The target is the polymerase beta nucleotidyltransferase domain-containing protein from the Terrabacteria group.

Target sequence: MAVERTQLDDLVGKAVRLLRERIRVDAVFLFGSQVTGETHEHSDLDIAIFSREADQLGLIGRMKLGARLQQACGDIIEPHFFPAWALEDPPRGSLAEHVIKTGRRMA

Starting minibinder: MSPEELSEETDKLAIKVLSMAKSLPDEEKRKEAITMFIDVLEEGEDDDEKMLAGLLRLKEIIAAQ

A model of the two together, with the target as the first chain:
Amino acid sequence: MAVERTQLDDLVGKAVRLLRERIRVDAVFLFGSQVTGETHEHSDLDIAIFSREADQLGLIGRMKLGARLQQACGDIIEPHFFPAWALEDPPRGSLAEHVIKTGRRMA
Amino acid sequence: MSPEELSEETDKLAIKVLSMAKSLPDEEKRKEAITMFIDVLEEGEDDDEKMLAGLLRLKEIIAAQ
Repeated sequence: MAVERTQLDDLVGKAVRLLRERIRVDAVFLFGSQVTGETHEHSDLDIAIFSREADQLGLIGRMKLGARLQQACGDIIEPHFFPAWALEDPPRGSLAEHVIKTGRRMA
Repeated sequence: MSPEELSEETDKLAIKVLSMAKSLPDEEKRKEAITMFIDVLEEGEDDDEKMLAGLLRLKEIIAAQ
């Protein structure tokens, strides 16, 4: 069974609040199977986090923050971090471009 | 091992260990592994040798599951 819309909104809202305690959040998008409507019992909730502070965290910092989100919100959450500049100038053919064109902005 | 090489090996191991933790089928063991992962990364902050050692230890714990 897919996550209900209300539960999905609550989970994303909780994730955004946790993120904002630690970094500047420039945008958050929902993308992937939850947006396309192709969901299954084991479907992940793919969230794209655009932040001017993503690079400052480094790889280890981003992994730690992502793990904290999963710890707090459930491991259904699959976080993906992007630099804020990708909002205005996503590389052609990149995941960031796909997210912006097909995803649903949640923050 | 140079500091740069140590940092690169630590990054690679962190990626692998997190993937292993997320792949555990038992929910309670998965939650425990993710908590341990966060702890290793915090304890090894600013000390790549300490972080690498903690990640190697965690890798063995997860592999034994």

All structures and changes in binding described here are computed predictions, not measurements.

## Candidate 1: L18N+K22I+E42A

In the starting binder, the first incumbent, L18 rests against target M63, K22 forms a salt bridge with target E78, and E42 touches target K64 while pairing with R68. With L18N+K22I+E42A in place, predicted binding falls sharply. No reliable bound arrangement emerges. Losing a hydrophobic contact and two charge pairs could explain this, but the three replacements cannot be judged separately.

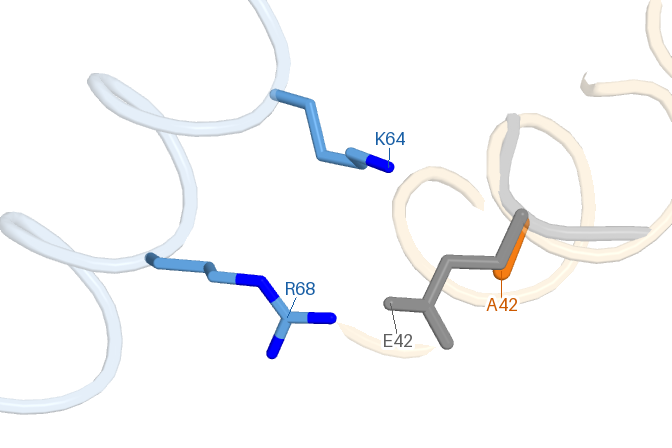
E42A near target K64 and R68, with the variant laid onto the incumbent's pose, the old side chain gray, the new one orange and target residues blue. Here and below, any dashes link polar atoms that lie close in one sampled model; the discussion ignores those that don't recur across predictions.

## Candidate 2: F37I

Binder F37, on helix 2, lies against target M63 and A67. Compared with the incumbent, the binder carrying F37I shows a large loss of predicted affinity. I37 makes no lasting target contact, binder K22 loses its bridge to target E78, and binder R30 no longer nestles against target D75. The shorter, branched isoleucine probably cannot reach the surface that the ring covers.

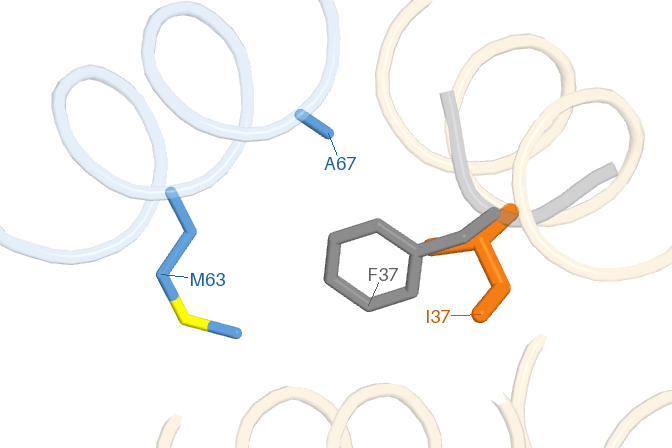
F37I beside target M63 and A67.

## Candidate 3: A14I

Binder A14, on helix 1, meets target M63 with only a methyl group for a side chain. With A14I in place, the binder is predicted to underperform the incumbent by a wide margin. I14 still touches M63, but binder I15 loses target L59 and binder E42 loses target K64. The added bulk may hold neighboring residues away from the target.

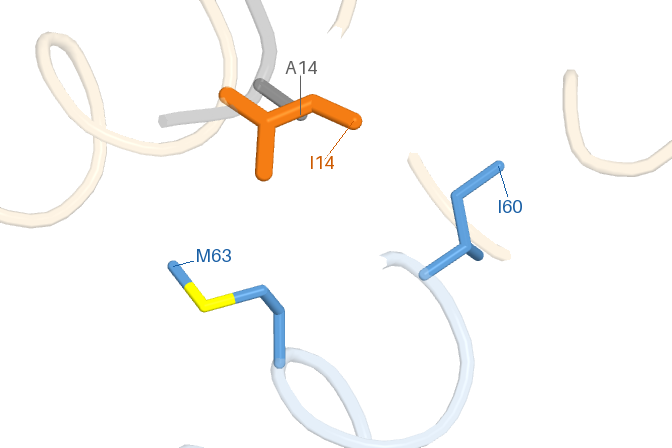
A14I beside target I60 and M63.

## Candidate 4: R30M+L41N+E42Q

Along binder helix 2, R30 forms a salt bridge with target D75, L41 sits against target I60 and K64, and E42 touches K64 and pairs with target R68. The modelled complex bearing R30M+L41N+E42Q is likely much looser than the incumbent's. The binder cannot be placed with confidence. Neutralizing two charges while making a hydrophobic position polar is a plausible combined cause.

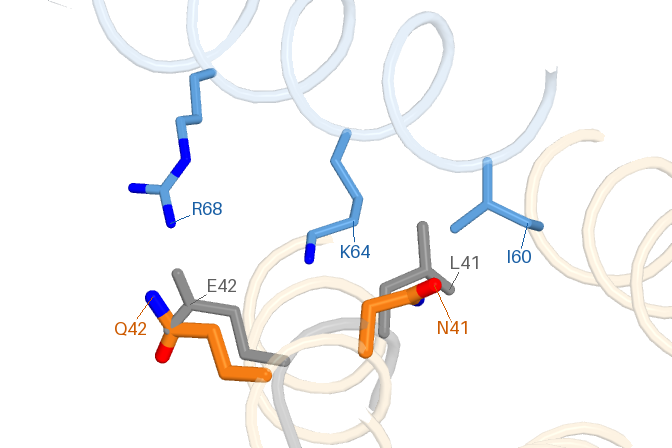
L41N+E42Q near target I60, K64 and R68.

## Candidate 5: L18F+R30Y+E45K

Consider L18F+R30Y+E45K, where binder L18 touches target M63, and binder R30 and E45 form salt bridges with target D75 and K64, respectively. Relative to the incumbent, computed affinity is greatly lowered. F18 reaches target M63 and A67, Y30 leans on D75 without a charge pair, and K45 has no steady partner. Binder L41 gains contact with M63, and binder E42 gains a bridge to K64. These additions apparently do not offset two lost bridges and a new positive charge near K64, though no single cause is isolated.

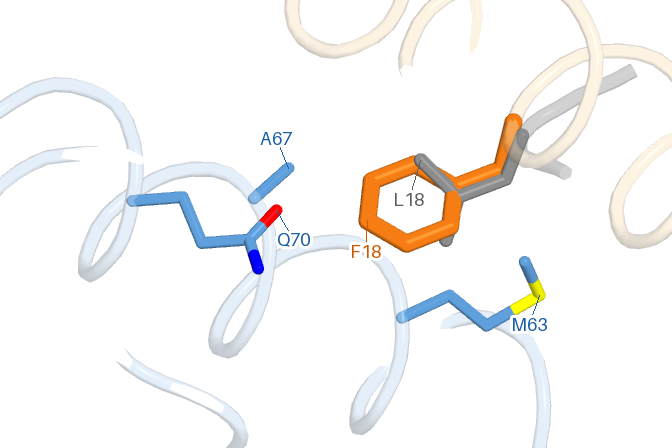
L18F near target M63, A67 and Q70.

## Candidate 6: E42W

Binder E42 lies against target K64 and forms a salt bridge with target R68. With E42W in place, predicted binding drops steeply. The complex has no dependable geometry from which to read new contacts. A bulky, neutral ring is probably a poor substitute for a carboxylate beside two positively charged side chains.

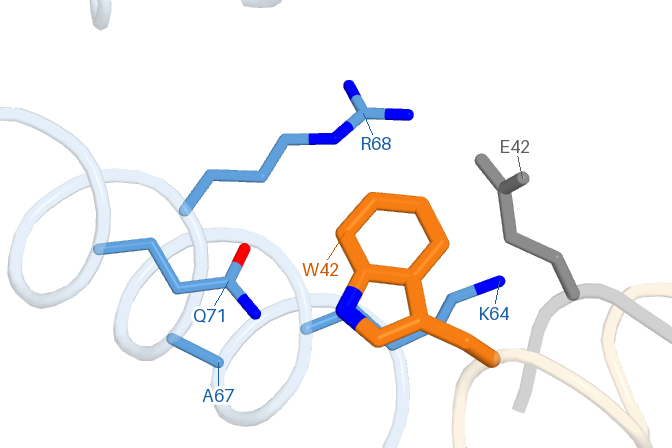
E42W near target K64, A67, R68 and Q71.

## Candidate 7: A14Q+L41F+E45I

Binder A14 touches target M63, L41 contacts target I60 and K64, and the binder's loop residue E45 pairs with K64. Against the incumbent, the binder carrying A14Q+L41F+E45I shows a severe loss of modelled affinity. Its position on the target is uncertain. Crowding at position 14 would agree with A14I, but the larger ring at 41 and the missing charge at 45 may also contribute.

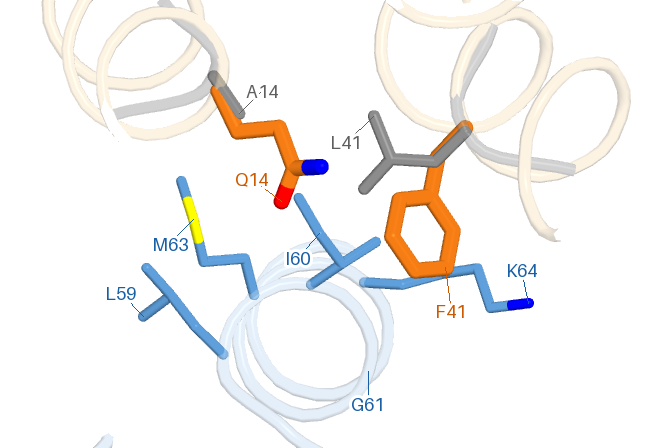
A14Q+L41F, with the variant laid onto the incumbent's pose, near target L59, I60, G61, M63 and K64.

## Candidate 8: I15L

Binder I15 sits against the hydrophobic target residues L59 and M63. With I15L in place, the binder appears to roughly match the incumbent in predicted binding. L15 keeps both contacts, suggesting that this patch accepts either branching pattern in an aliphatic side chain of this size. The replacement is not carried forward.

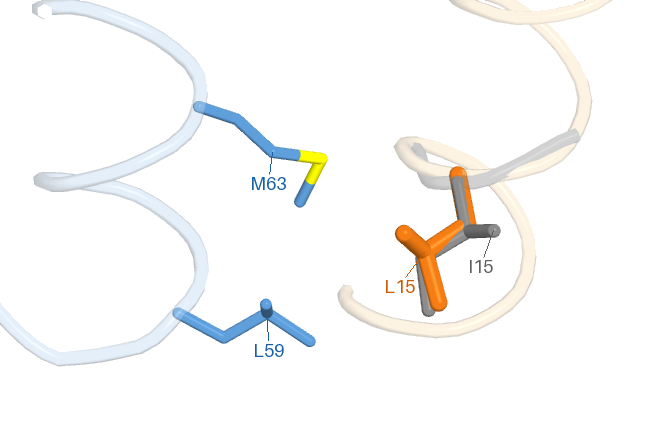
I15L beside target L59 and M63.

## Candidate 9: F37L+L41A+E42Y

On binder helix 2, F37 covers target M63 and A67, L41 meets target I60 and K64, and E42 touches K64 and bridges to target R68. The complex bearing F37L+L41A+E42Y is expected to be far looser than the incumbent's. No trustworthy placement is found. Shrinking two hydrophobic side chains and removing an acid probably undermines this helix's fit, in line with the single replacements at 37 and 42.

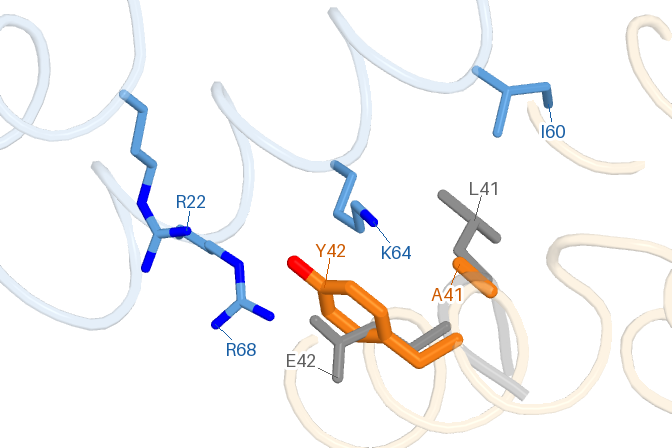
L41A+E42Y, with the variant laid onto the incumbent's pose, near target R22, I60, K64 and R68.

## Candidate 10: A14W+R30N+I38D

Consider A14W+R30N+I38D, where binder A14 touches target M63, R30 pairs with target D75, and I38 lies among target A67, R68 and Q71. Relative to the incumbent, predicted affinity is much lower. The binding mode is unresolved. Each replacement has a possible cost: tryptophan crowds a small site, asparagine cannot form a salt bridge, and aspartate puts charge where a hydrophobic side chain fits.

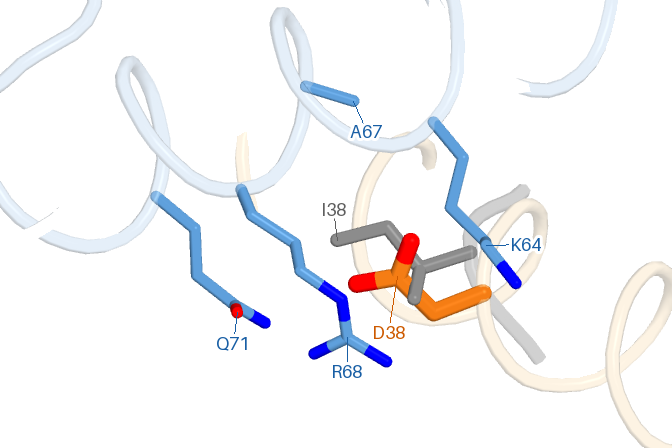
I38D, with the variant laid onto the incumbent's pose, near target K64, A67, R68 and Q71.

## Candidate 11: D11E

Binder D11, on helix 1, touches target L59. With D11E in place, predicted binding rises. E11 keeps L59 and also reaches target I60. Because the charge is unchanged, the benefit probably comes from the extra methylene, which lets the side chain cover more of this hydrophobic pair. The D11E binder becomes the incumbent.

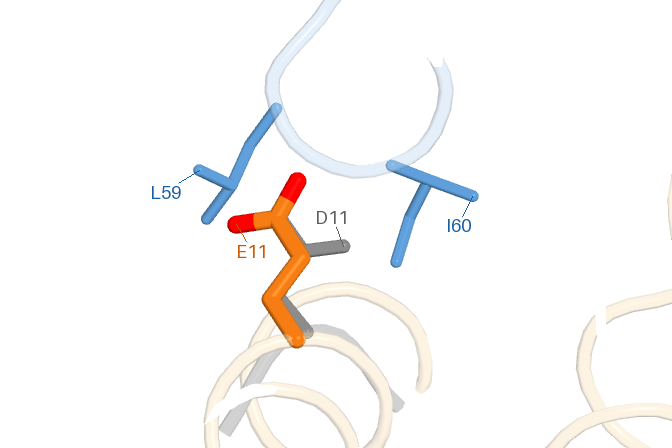
D11E beside target L59 and I60.

## Candidate 12: L18H+K22L+K50L

In the incumbent, L18 touches target M63, K22 lies against target Q70 and bridges to target E78, and K50 on helix 3 has no stable target contact. Compared with that design, the binder carrying L18H+K22L+K50L shows a gain in predicted affinity. H18 keeps M63 and adds a hydrogen bond to Q70, L22 retains Q70 without the salt bridge, and L50 still has no stable partner.

Elsewhere, binder I34 gains target Q71 and D75, and binder L41 gains M63. The hydrogen bond and broader packing may outweigh the lost bridge, but the credit belongs to the set. All three replacements join D11E in the new incumbent.

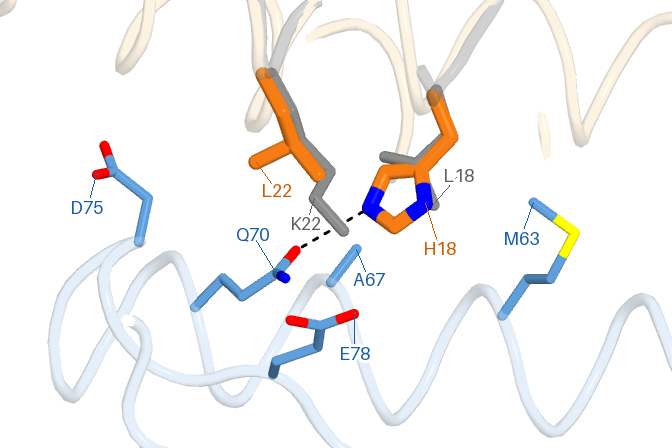
L18H+K22L near target M63, A67, Q70, D75 and E78.

## Candidate 13: R30F

Binder R30 both rests against target D75 and pairs with its charge. With R30F in place, the binder is predicted to fall far short of the incumbent. F30 finds no lasting contact and the binder shifts, with its H18 and F37 losing target M63 and its I34 losing D75. The arginine seems to help position the whole interface, a role that a neutral ring does not fill.

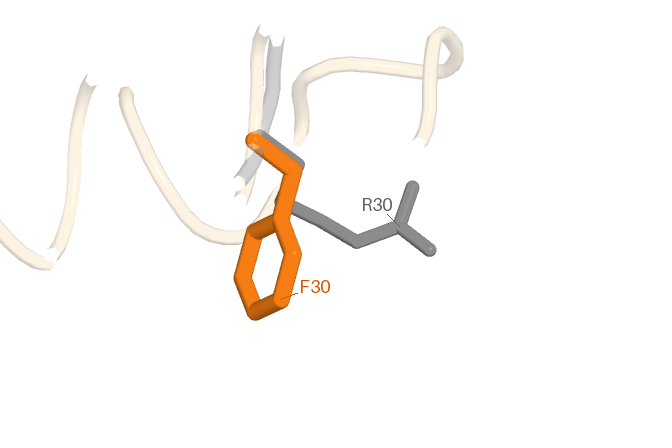
R30F, with the incumbent laid onto the new pose and no target residue close enough to draw.

## Candidate 14: D47N

Binder D47 sits in a loop and makes no persistent contact with the target. The modelled complex bearing D47N is likely about as tight as the incumbent's. N47 is similarly unengaged, which may be why removing this charge matters little. The incumbent keeps D47.

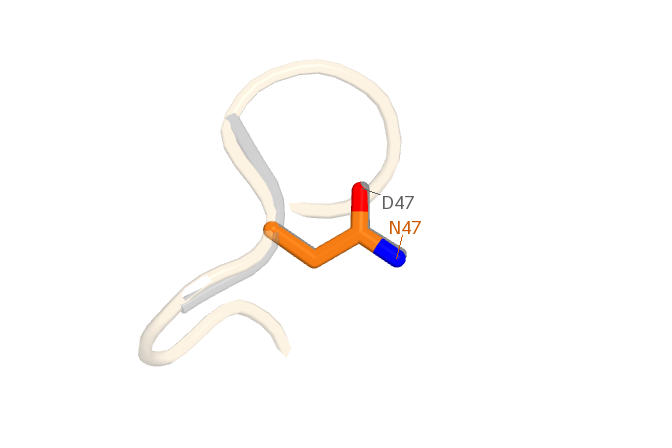
D47N, with no target residue near enough to draw.

## Candidate 15: H18G

Consider H18G, which removes the binder side chain that touches target M63 and hydrogen-bonds to target Q70. Relative to the incumbent, computed affinity is sharply lowered. G18 only grazes target A67, and the binder moves: its E11 loses target I60, and its I34 loses target Q71 and D75. The missing side chain probably leaves a gap, and glycine may also destabilize helix 1.

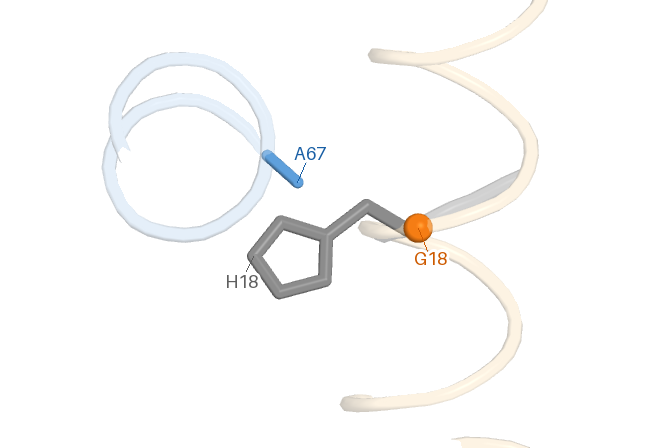
H18G near target A67, with the incumbent laid onto the new pose.

## Candidate 16: R30Q

Binder R30 meets target D75 through close contact and a salt bridge. With R30Q in place, predicted binding falls a long way. Q30 still touches D75 and hydrogen-bonds to it, while binder I34 loses its contact with that residue. A neutral hydrogen bond is apparently insufficient, pointing to arginine's charge, and perhaps its reach, as what matters.

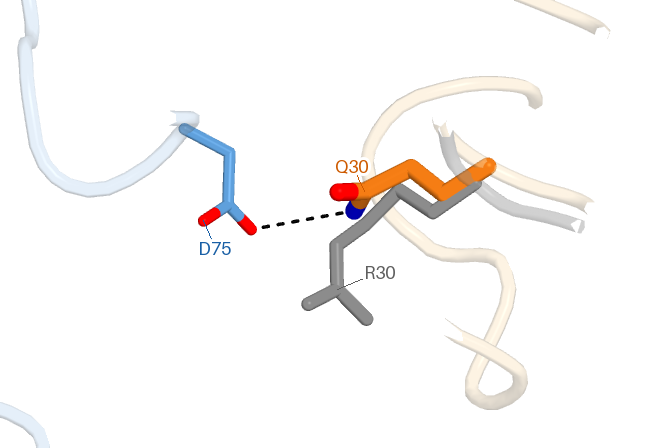
R30Q beside target D75.

## Candidate 17: L22F+R30E+I38L

Binder L22 touches target Q70, R30 pairs with target D75, and I38 fits against target A67, R68 and Q71. Compared with the incumbent, the binder carrying L22F+R30E+I38L shows a large loss of expected affinity. No convincing bound structure results. Repulsion between E30 and D75 is plausible given the other results at position 30, though the altered shapes at 22 and 38 may share responsibility.

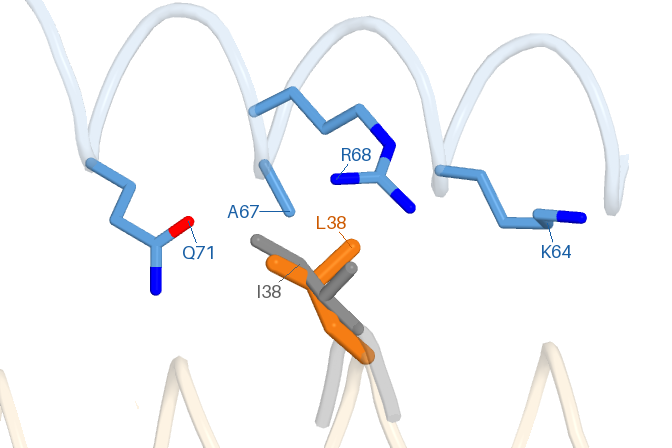
I38L near target K64, A67, R68 and Q71.

## The resulting design and the target's preferences

The best design is candidate 12, which carries D11E+L18H+K22L+K50L relative to the start. It is predicted to bind far better than the starting binder, and its interface is modelled with confidence.

Final sequence: MSPEELSEETEKLAIKVHSMALSLPDEEKRKEAITMFIDVLEEGEDDDELMLAGLLRLKEIIAAQ

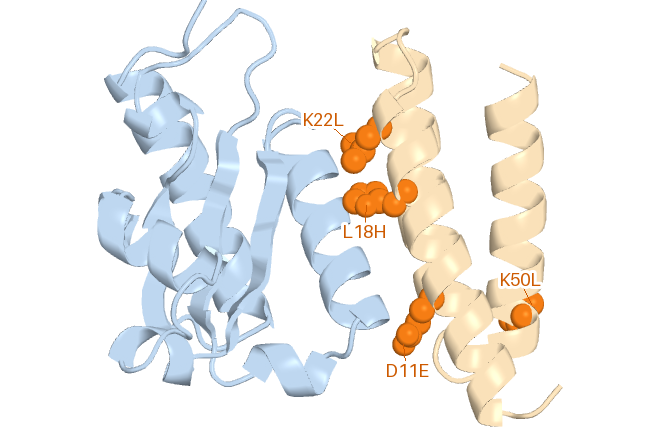
The whole final complex, with the target pale blue, the binder pale orange and side chains that differ from the start as orange spheres.

The predictions favor a closely fitted hydrophobic face over target L59, I60, M63 and A67. On the binder, that means a small residue at 14, isoleucine or leucine at 15, and phenylalanine at 37, with glutamate preferred to aspartate at 11. Binder I34, I38, L41 and M51 extend this face, although none is tested alone. Histidine at 18 offers both contact with target M63 and a hydrogen bond to target Q70, but its advantage over leucine is seen only alongside binder L22 and L50.

Around that face, the predictions favor complementary charges: binder R30 for target D75, binder E42 for target R68 and, on weaker evidence, binder E45 for target K64. Binder T35 supplies a hydrogen bond to target Q71 whose value is untested. The bridge to target E78 can be given up in at least one combination, and the charge at binder position 47 appears dispensable. The changes to avoid in the binder, according to the predictions, are added bulk at 14, glycine at 18, a neutral or acidic residue at 30, a smaller aliphatic side chain at 37, and a large aromatic in place of the acid at 42.